What a HEAT repeat surface asks of a small binder

The surface to be covered runs across several helices and loops of the target. One edge, from Val16 to His26, mixes a lysine, an acid and small glycines. Next to it lies a stretch from Arg50 to Phe59 with two arginines, a small alanine and an aromatic ring. Beyond that come Tyr84, Ile85, Glu88 and Tyr89, then Lys116, and finally a loop holding Arg139, Phe146 and Trp147. The target is a HEAT repeat domain-containing protein from Xanthomonadales, and the binder is a minibinder of 82 residues. The structures and the effects on binding described here are computed, probably sensible estimates, and none has been measured. Each design changes the template, which is the best design so far.

Target sequence: MSLPTVDELVALYSQVKGGDVGQAEHRLFQQHGLEPLIPLLASAYLLIRRGSGRARILFWLPRYARVRQDVVSLALSALSDRSYIVREYACSILAYSLRPDVIPQLTSLQVHPDPKTRAAAAAAIDAISSKNHHYFVDRKHSGSTFWSVNRGDVPGRSF

Starting binder, the first template: MKNPDEIRHKFRQIIFELYDIFEDRDDEAGKDAAHKLMRAVDGSPINEENNEKIRKELVKIVRKVQKAGISLDDKVLSILER

Backbone model:
């Protein structure tokens, strides 16, 4: 029952065919669970050339943003990623963390030349300042959109 | 009937594949469309109604890409069939 190598994870997330990635992810998570994979996924992130592959890794990590410092640290480093989709997923991890101490780095991102990146940083700051992770996706505070990351997440409030 | 969570994850896989296609072609408008749809996938409640809304938008983008002669992974295209 051995964990994958970093090189095997890099190969997995470097694939273009989404069905192949999804199938391989499913087998991997069924076999090991997500949490034991996190240190290896963080290492693979550094080696993956495609922004989509890096974003696929970050997509899973909000689940642990409130309990694992290495997840928050990776998200902070990913704020400077060259891909805007990666920067947005990095902001989502920080938004879900609800940690005020990451706000300075998000504030620095509000002057990024890409308007989508500025909007994501602002949304993450709003979510953290309001103590409500749903505001990262419900950016107008409508109350009709919500983001369920973990089973206990309910509309309108963070736990 | 298929599990709405499984359907939603398969939509994500198609959208990531579309993003790669648009990135390889330097198609910023396509990348923006894929990103917008990914935000809807990640931000909408998981239920049959919202999955159907997402499926309809995804079909439009996929048909456009197929019309341009680009093949997508058949393993995930089946989820777009009604």
């Amino acid at each position: 029952m051995s964990l994958p190598t970093v090189d095997e994870l890099v190969a997995l997330y470097s694939q273009v065919k989404g069905g192949d990635v999804g199938q391989a992810e499913h087998r991997l998570f069924q076999q090991h669970g997500l949490e034991p994979l996190i240190p290896l996924l963080a290492s693979a992130y550094l080696l993956i050339r495609r922004g989509s592959g890096r974003a696929r890794i970050l997509f899973w990590l909000p689940r642990y943003a409130r309990v694992r410092q290495d997840v928050v640290s990776l998200a902070l480093s990913a704020l400077s990623d060259r891909s805007y989709i990666v920067r947005e997923y990095a902001c989502s991890i920080l938004a879900y963390s609800l940690r005020p101490d990451v706000i300075p780095q998000l504030t620095s991102l509000q002057v990024h030349p890409d308007p989508k990146t500025r909007a994501a940083a602002a949304a993450a700051i709003d979510a953290i300042s309001s103590k409500n992770h749903h505001y990262f996706v419900d950016r107008k505070h409508s109350g009709s959109t919500f983001w369920s990351v973990n089973r206990g997440d309910v509309p309108g409030r963070s736990f | 009937m298929k599990n709405p969570d499984e359907i939603r994850h398969k939509f994500r896989q198609i959208i990531f594949e579309l993003y790669d296609i648009f990135e390889d072609r330097d198609d910023e408008a396509g990348k923006d469309a894929a990103h917008k749809l990914m935000r809807a996938v990640d931000g909408s409640p998981i239920n049959e109604e919202n999955n159907e809304k997402i499926r309809k938008e995804l079909v439009k983008i996929v048909r456009k890409v197929q019309k341009a002669g680009i093949s997508l992974d058949d393993k995930v295209l089946s989820i777009l069939e009604r």

What does D32Q + K75R do, with one substitution in helix 2 of the binder and one in helix 4? The design ranks far lower, and the template stays. In the template, binder Asp32 forms a salt bridge with target Lys116 and hydrogen bonds with Tyr84, while binder Lys75 pairs with target Asp20 and lies against Gly19 and Gln23. The model places neither new side chain reliably. Neutral glutamine cannot replace the salt bridge, which may contribute, but the two changes are not separated.

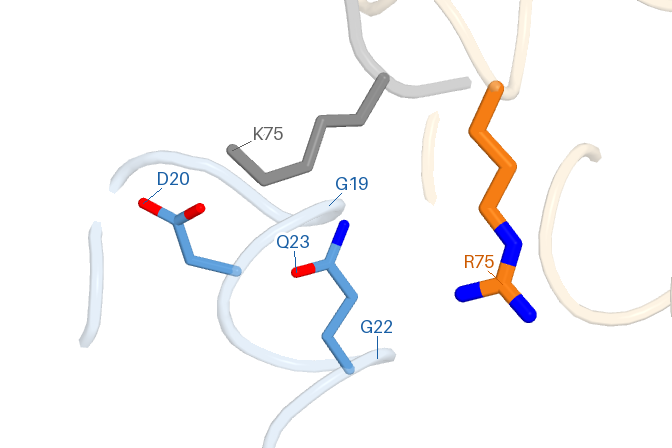
K75R in close-up, with the old side chain in gray, the new one in orange and target residues Gly19, Asp20, Gly22 and Gln23 in blue. In every panel, a dashed line is a polar contact in that particular model; the text counts only contacts that most of the models share.

How does F16L + D20Q, both in helix 1, compare with the same template? It scores far below it and is dropped. Binder Phe16 sits against target Ser52, Ala55, Arg56 and Tyr89, and binder Asp20 forms a salt bridge with Arg50 and a hydrogen bond with Ser52. Neither replacement has a trustworthy position. Leucine lacks the aromatic ring and glutamine lacks the charge, so either loss could matter.

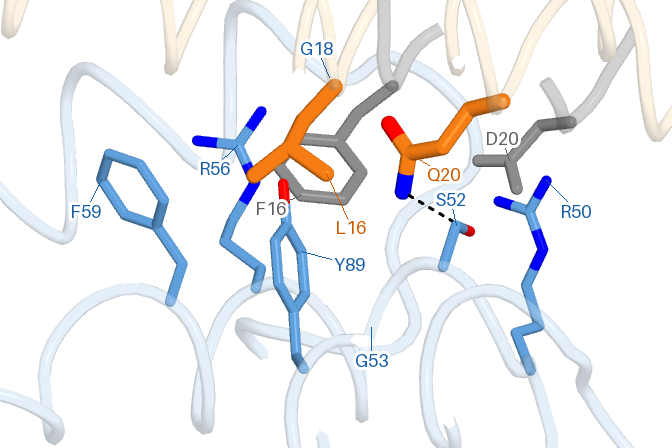
F16L and D20Q, shown with target residues including Arg50, Ser52, Arg56, Phe59 and Tyr89.

What follows from H9Y + Q13N, again in helix 1? The modelled interface improves, and this design becomes the template. His9 touches only target Trp60; Tyr9 keeps that contact and adds Gly22, with hydrogen bonds to the backbone of Gly22 and to Glu25. Asn13 retains the hydrogen bond to Arg56 and the contact with Gly18, but gives up Gly22. The larger aromatic, polar tyrosine probably helps, though the pair was tried only together.

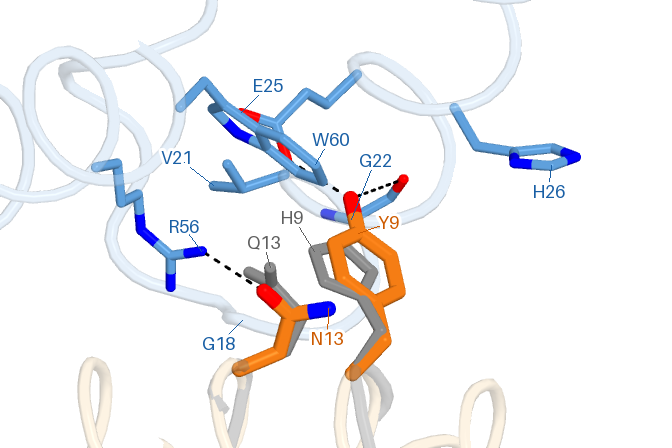
H9Y and Q13N beside target residues including Gly18, Gly22, Glu25, Arg56 and Trp60.

Does F16E + D42M, in helices 1 and 2, suit the new template? By the score it is far inferior, so the template holds. Phe16 fills the same patch as before, and binder Asp42 hydrogen-bonds to target Tyr89. The model settles on no dependable placement for either newcomer. A charged glutamate is a poor match for the nonpolar part of the Phe16 site, which is a likely but unisolated cause.

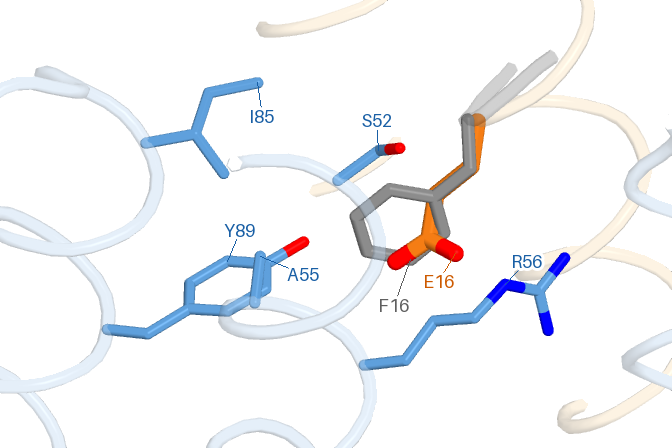
F16E, with target residues Ser52, Ala55, Arg56, Ile85 and Tyr89.

What does H35N alone do in helix 2? The modelled interface deteriorates badly, and the substitution is not kept. His35 rests against target Tyr84 and Glu88 and hydrogen-bonds to Glu88. Asn35 keeps that bond, gains one to Tyr84, and loses only the packing against Glu88. Elsewhere, hydrogen bonds from binder Asp32 to Tyr84 and from Asp42 to Tyr89 disappear, along with the packing of Glu17 on Lys17. The local contacts alone do not explain so large a drop.

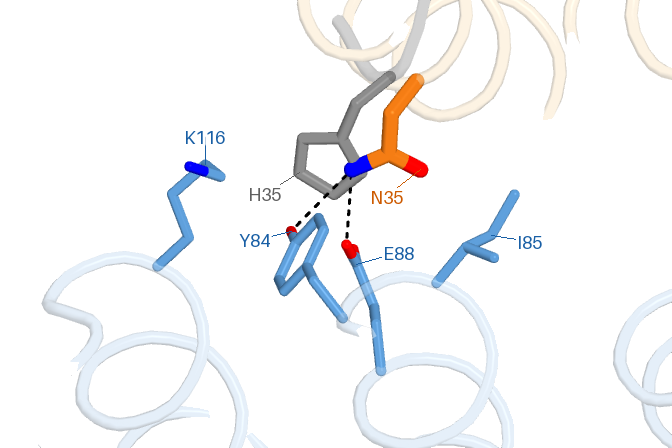
H35N, drawn with target residues Tyr84, Ile85, Glu88 and Lys116.

Can the template take F16D + D32W, in helices 1 and 2? This design ranks far lower and goes no further. Phe16 gives way to a small acid, and Asp32, with its salt bridge to Lys116 and hydrogen bond to Tyr84, gives way to a large neutral ring. Neither new side chain is placed with confidence. The swap puts charge where a nonpolar ring was and removes charge opposite a lysine; either may be at fault.

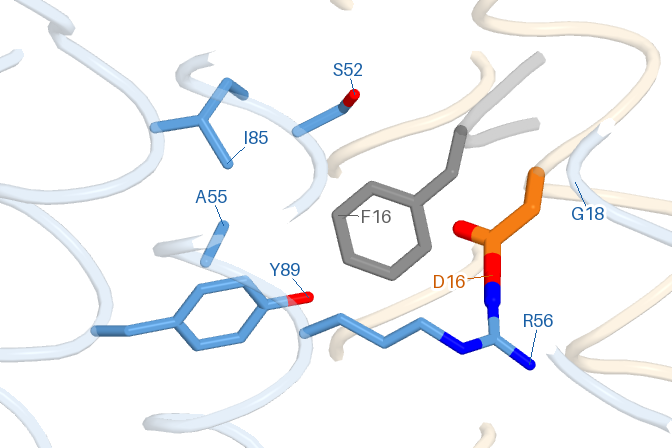
F16D, with target residues including Ser52, Ala55, Arg56, Ile85 and Tyr89.

How does K75H, a single substitution in helix 4, fare? It scores far below the template, which remains in place. Lys75 forms a salt bridge with target Asp20 and lies along Gln23. His75 touches Gly19 instead, and the salt bridge is gone. Histidine is mostly uncharged at neutral pH, so the lost charge pairing is a reasonable explanation.

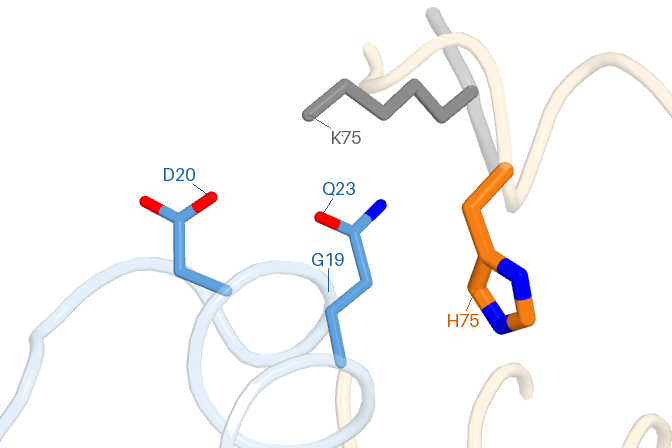
K75H, with target residues Gly19, Asp20 and Gln23.

What changes with E28Q + K31L, both in helix 2? The design ranks higher and is the new template. Glu28 has no steady contact, and Gln28 makes only a slight one with target Tyr84. Lys31 offers a backbone hydrogen bond to Tyr84, whereas Leu31 rests its side chain on Tyr84 and Ile85. A nonpolar side chain suits those neighbours, which plausibly outweighs losing Tyr19's contact with Tyr84 and Asp42's bond to Tyr89. The share of each substitution is unknown.

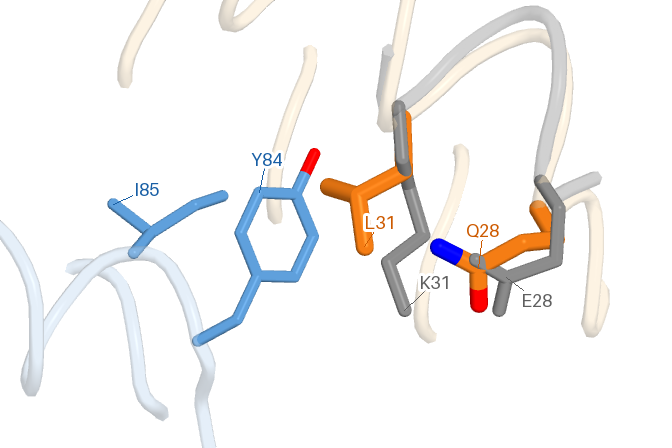
E28Q and K31L, with target residues Tyr84 and Ile85.

What is the effect of E17T + D32Q, in helices 1 and 2? By the score this is far inferior, and the template is unchanged. Glu17 lies against target Val16 and Lys17 and hydrogen-bonds to the backbone of Gly18; Thr17 only grazes Lys17 and Gly18. Gln32 now touches Lys116 but loses the hydrogen bond to Tyr84. Both substitutions remove a negative charge near a target lysine, a possible shared cause.

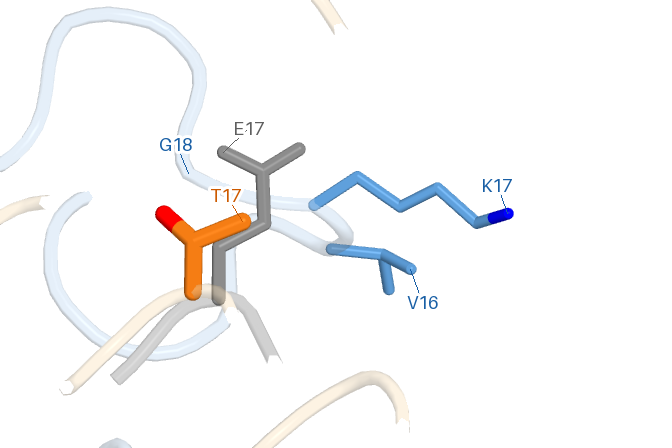
E17T, with target residues Val16, Lys17 and Gly18.

Does N13E + D73H, in helix 1 and a loop, help? It scores below the template, a plain loss, and is set aside. Glu13 exchanges a hydrogen bond with target Arg56 for a salt bridge, but brings its charge close to target Glu25. His73 just skims target Asp20, whereas Asp73 lies against Lys17 and hydrogen-bonds to the backbone of Gly19 and Asp20. The lost loop contacts and the new repulsion are both candidates.

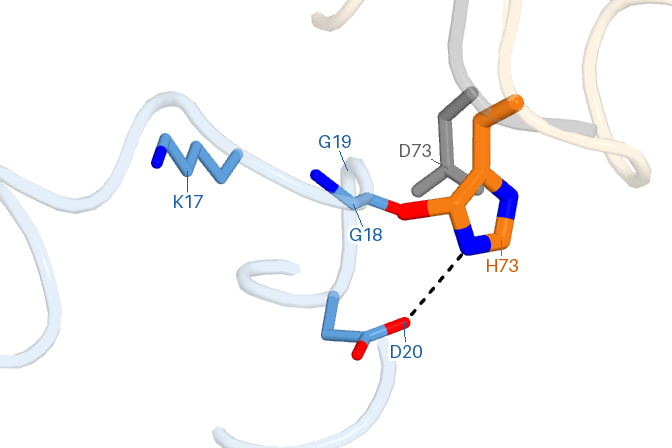
D73H, with target residues Lys17, Gly18, Gly19 and Asp20.

What happens with D42Q alone, in helix 2? The design ranks far lower and is not carried forward. Asp42 makes only light contact with target Phe59, Tyr89, Phe146 and Trp147, and Gln42 settles against Phe59. At a distance, Tyr9 loses its hydrogen bonds to Gly22 and Glu25, though it gains contact with His26. Nothing at position 42 itself accounts for the size of the fall.

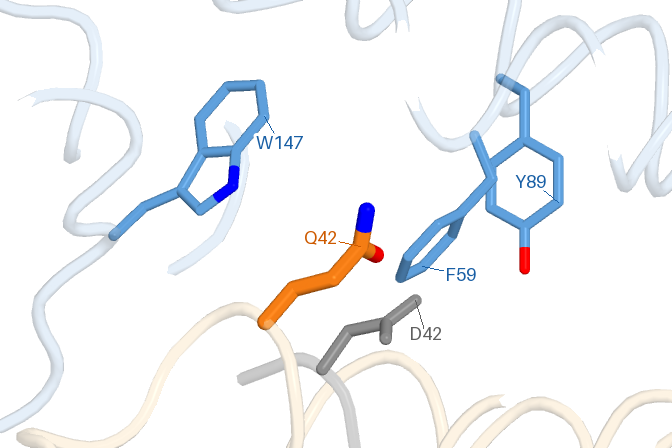
D42Q, with target residues Phe59, Tyr89 and Trp147.

How does E17H + Q28W, in helices 1 and 2, perform? The modelled interface deteriorates sharply, so the template stands. His17 bonds to the backbone of target Gly19 and leaves Val16, Lys17 and Gly18. Trp28 gains a firm contact with Tyr84. Losing the acid beside Lys17 may cost more than the tryptophan brings, but the pair leaves this open.

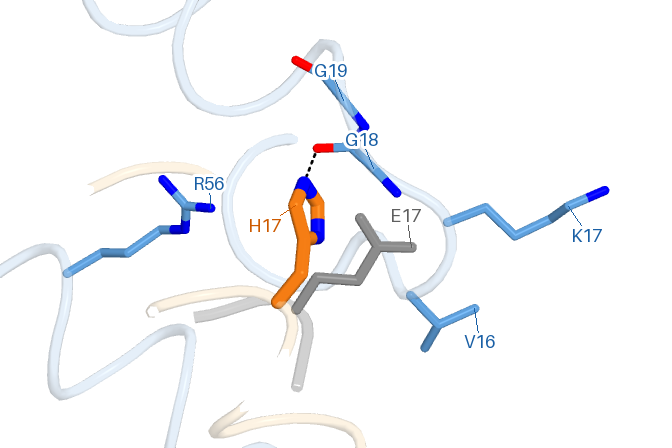
E17H, with target residues including Val16, Lys17, Gly18 and Gly19.

What does F16M + Y19V do in helix 1? It is far inferior by the score, and neither substitution is kept. Met16 touches Ser52, Ala55, Arg56 and Tyr89 of the target, more than Phe16 does in this template, and Val19 still meets Ile85. Contacts of Glu17, Leu31 and His35 fall away. Both changes remove an aromatic ring, but the contacts at these two positions do not explain the result.

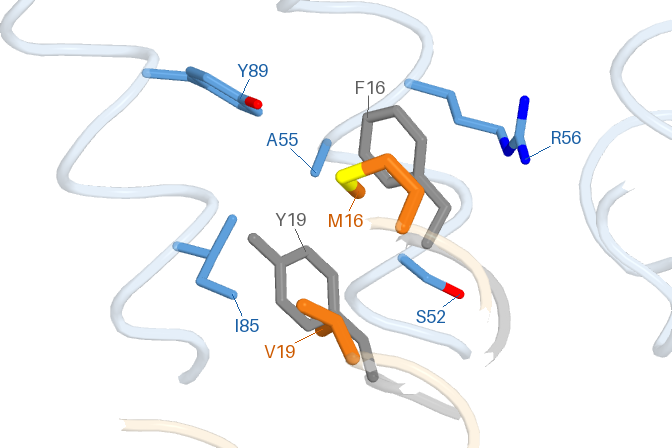
F16M and Y19V, with target residues Ser52, Ala55, Arg56, Ile85 and Tyr89.

What if D20A is made alone in helix 1? The design ranks higher and becomes the template. Asp20 gives up its salt bridge with target Arg50 and its hydrogen bond to Ser52, and Ala20 lies against Val16. Binder Glu23 gains contacts with Gly51 and Ser52, while Leu31 loses its packing on Tyr84 and Ile85. Binder Asp24 still pairs with Arg50, which may make the acid at position 20 dispensable.

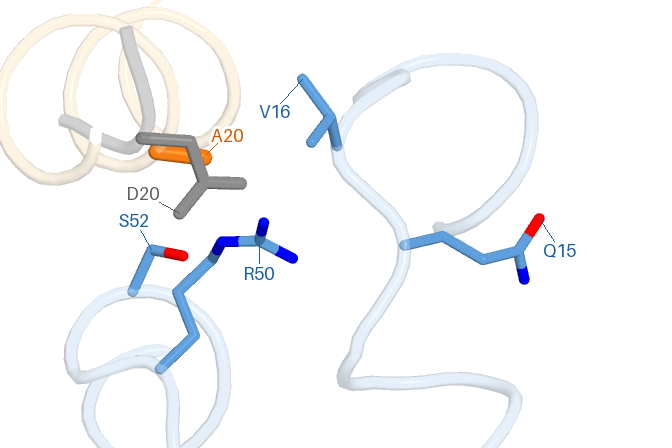
D20A, with target residues Gln15, Val16, Arg50 and Ser52.

Does R39K, in helix 2, matter? It scores level with the template, which is retained. Lysine keeps the salt bridge with target Glu88 and, like arginine, sits near the like-charged Arg139. The unchanged charge fits the unchanged result.

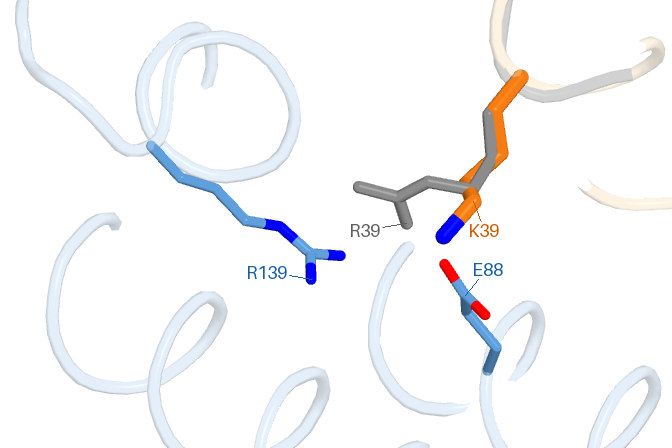
R39K, with target residues Glu88 and Arg139.

What does H35N do on this later template? It ranks about the same, and His35 stays. Asn35 keeps the contact with target Ile85 and the hydrogen bond to Glu88, losing only the packing on Glu88. This is much milder than the earlier H35N result, so the surrounding sequence appears to matter.

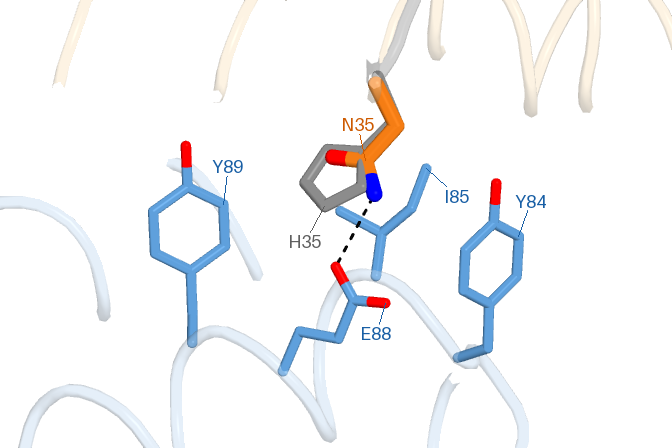
H35N on the later template, with target residues Tyr84, Ile85, Glu88 and Tyr89.

And D42Q, also repeated here? The score barely moves, and Asp42 stays. Its scattered light contacts give way to one firmer contact with target Trp147. The earlier large loss does not recur, and the contacts do not say why.

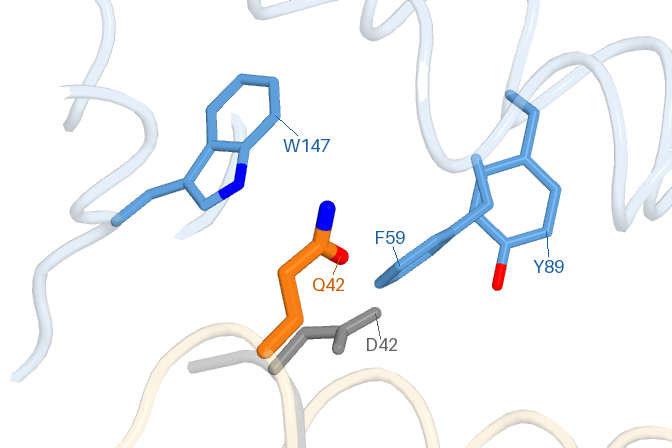
D42Q on the later template, with target residues Phe59, Tyr89 and Trp147.

The overall best is therefore the template carrying H9Y + Q13N + D20A + E28Q + K31L, which ranks far above the starting design by the score.

Final binder: MKNPDEIRYKFRNIIFELYAIFEDRDDQAGLDAAHKLMRAVDGSPINEENNEKIRKELVKIVRKVQKAGISLDDKVLSILER

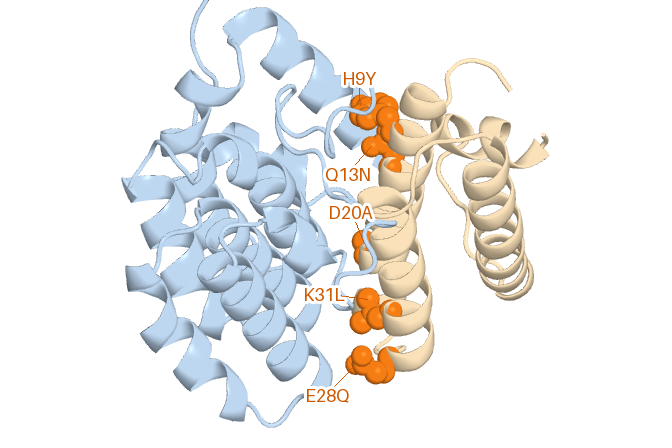
The whole final complex, with the target in pale blue, the binder in pale orange and the side chains that differ from the start as orange spheres.

What, then, does this target want from a binder? The predictions favor a positive lysine at position 75, facing target Asp20: histidine alone fails there, and arginine fails in company. They favor phenylalanine at 16, against Ala55 and Arg56, since leucine, methionine and two acids all lose, though always beside a second change. Acids at 17 and 32, near Lys17 and Lys116, also look worth keeping, with the same doubt. Asp73 belongs to a losing pair, so its value is less certain.

Tyrosine at 9 with asparagine at 13, and leucine at 31 with glutamine at 28, are favored as pairs. Alanine at 20 is favored on its own, with Asp24 left to meet Arg50. At 39 either positive side chain serves. Positions 35 and 42 tolerate substitution in the final setting but not in earlier ones, so they are best retested whenever their surroundings change. The main things to avoid are losing the positive charge at 75 and, more tentatively, placing an acid at 16 or removing the acids that face the target's lysines.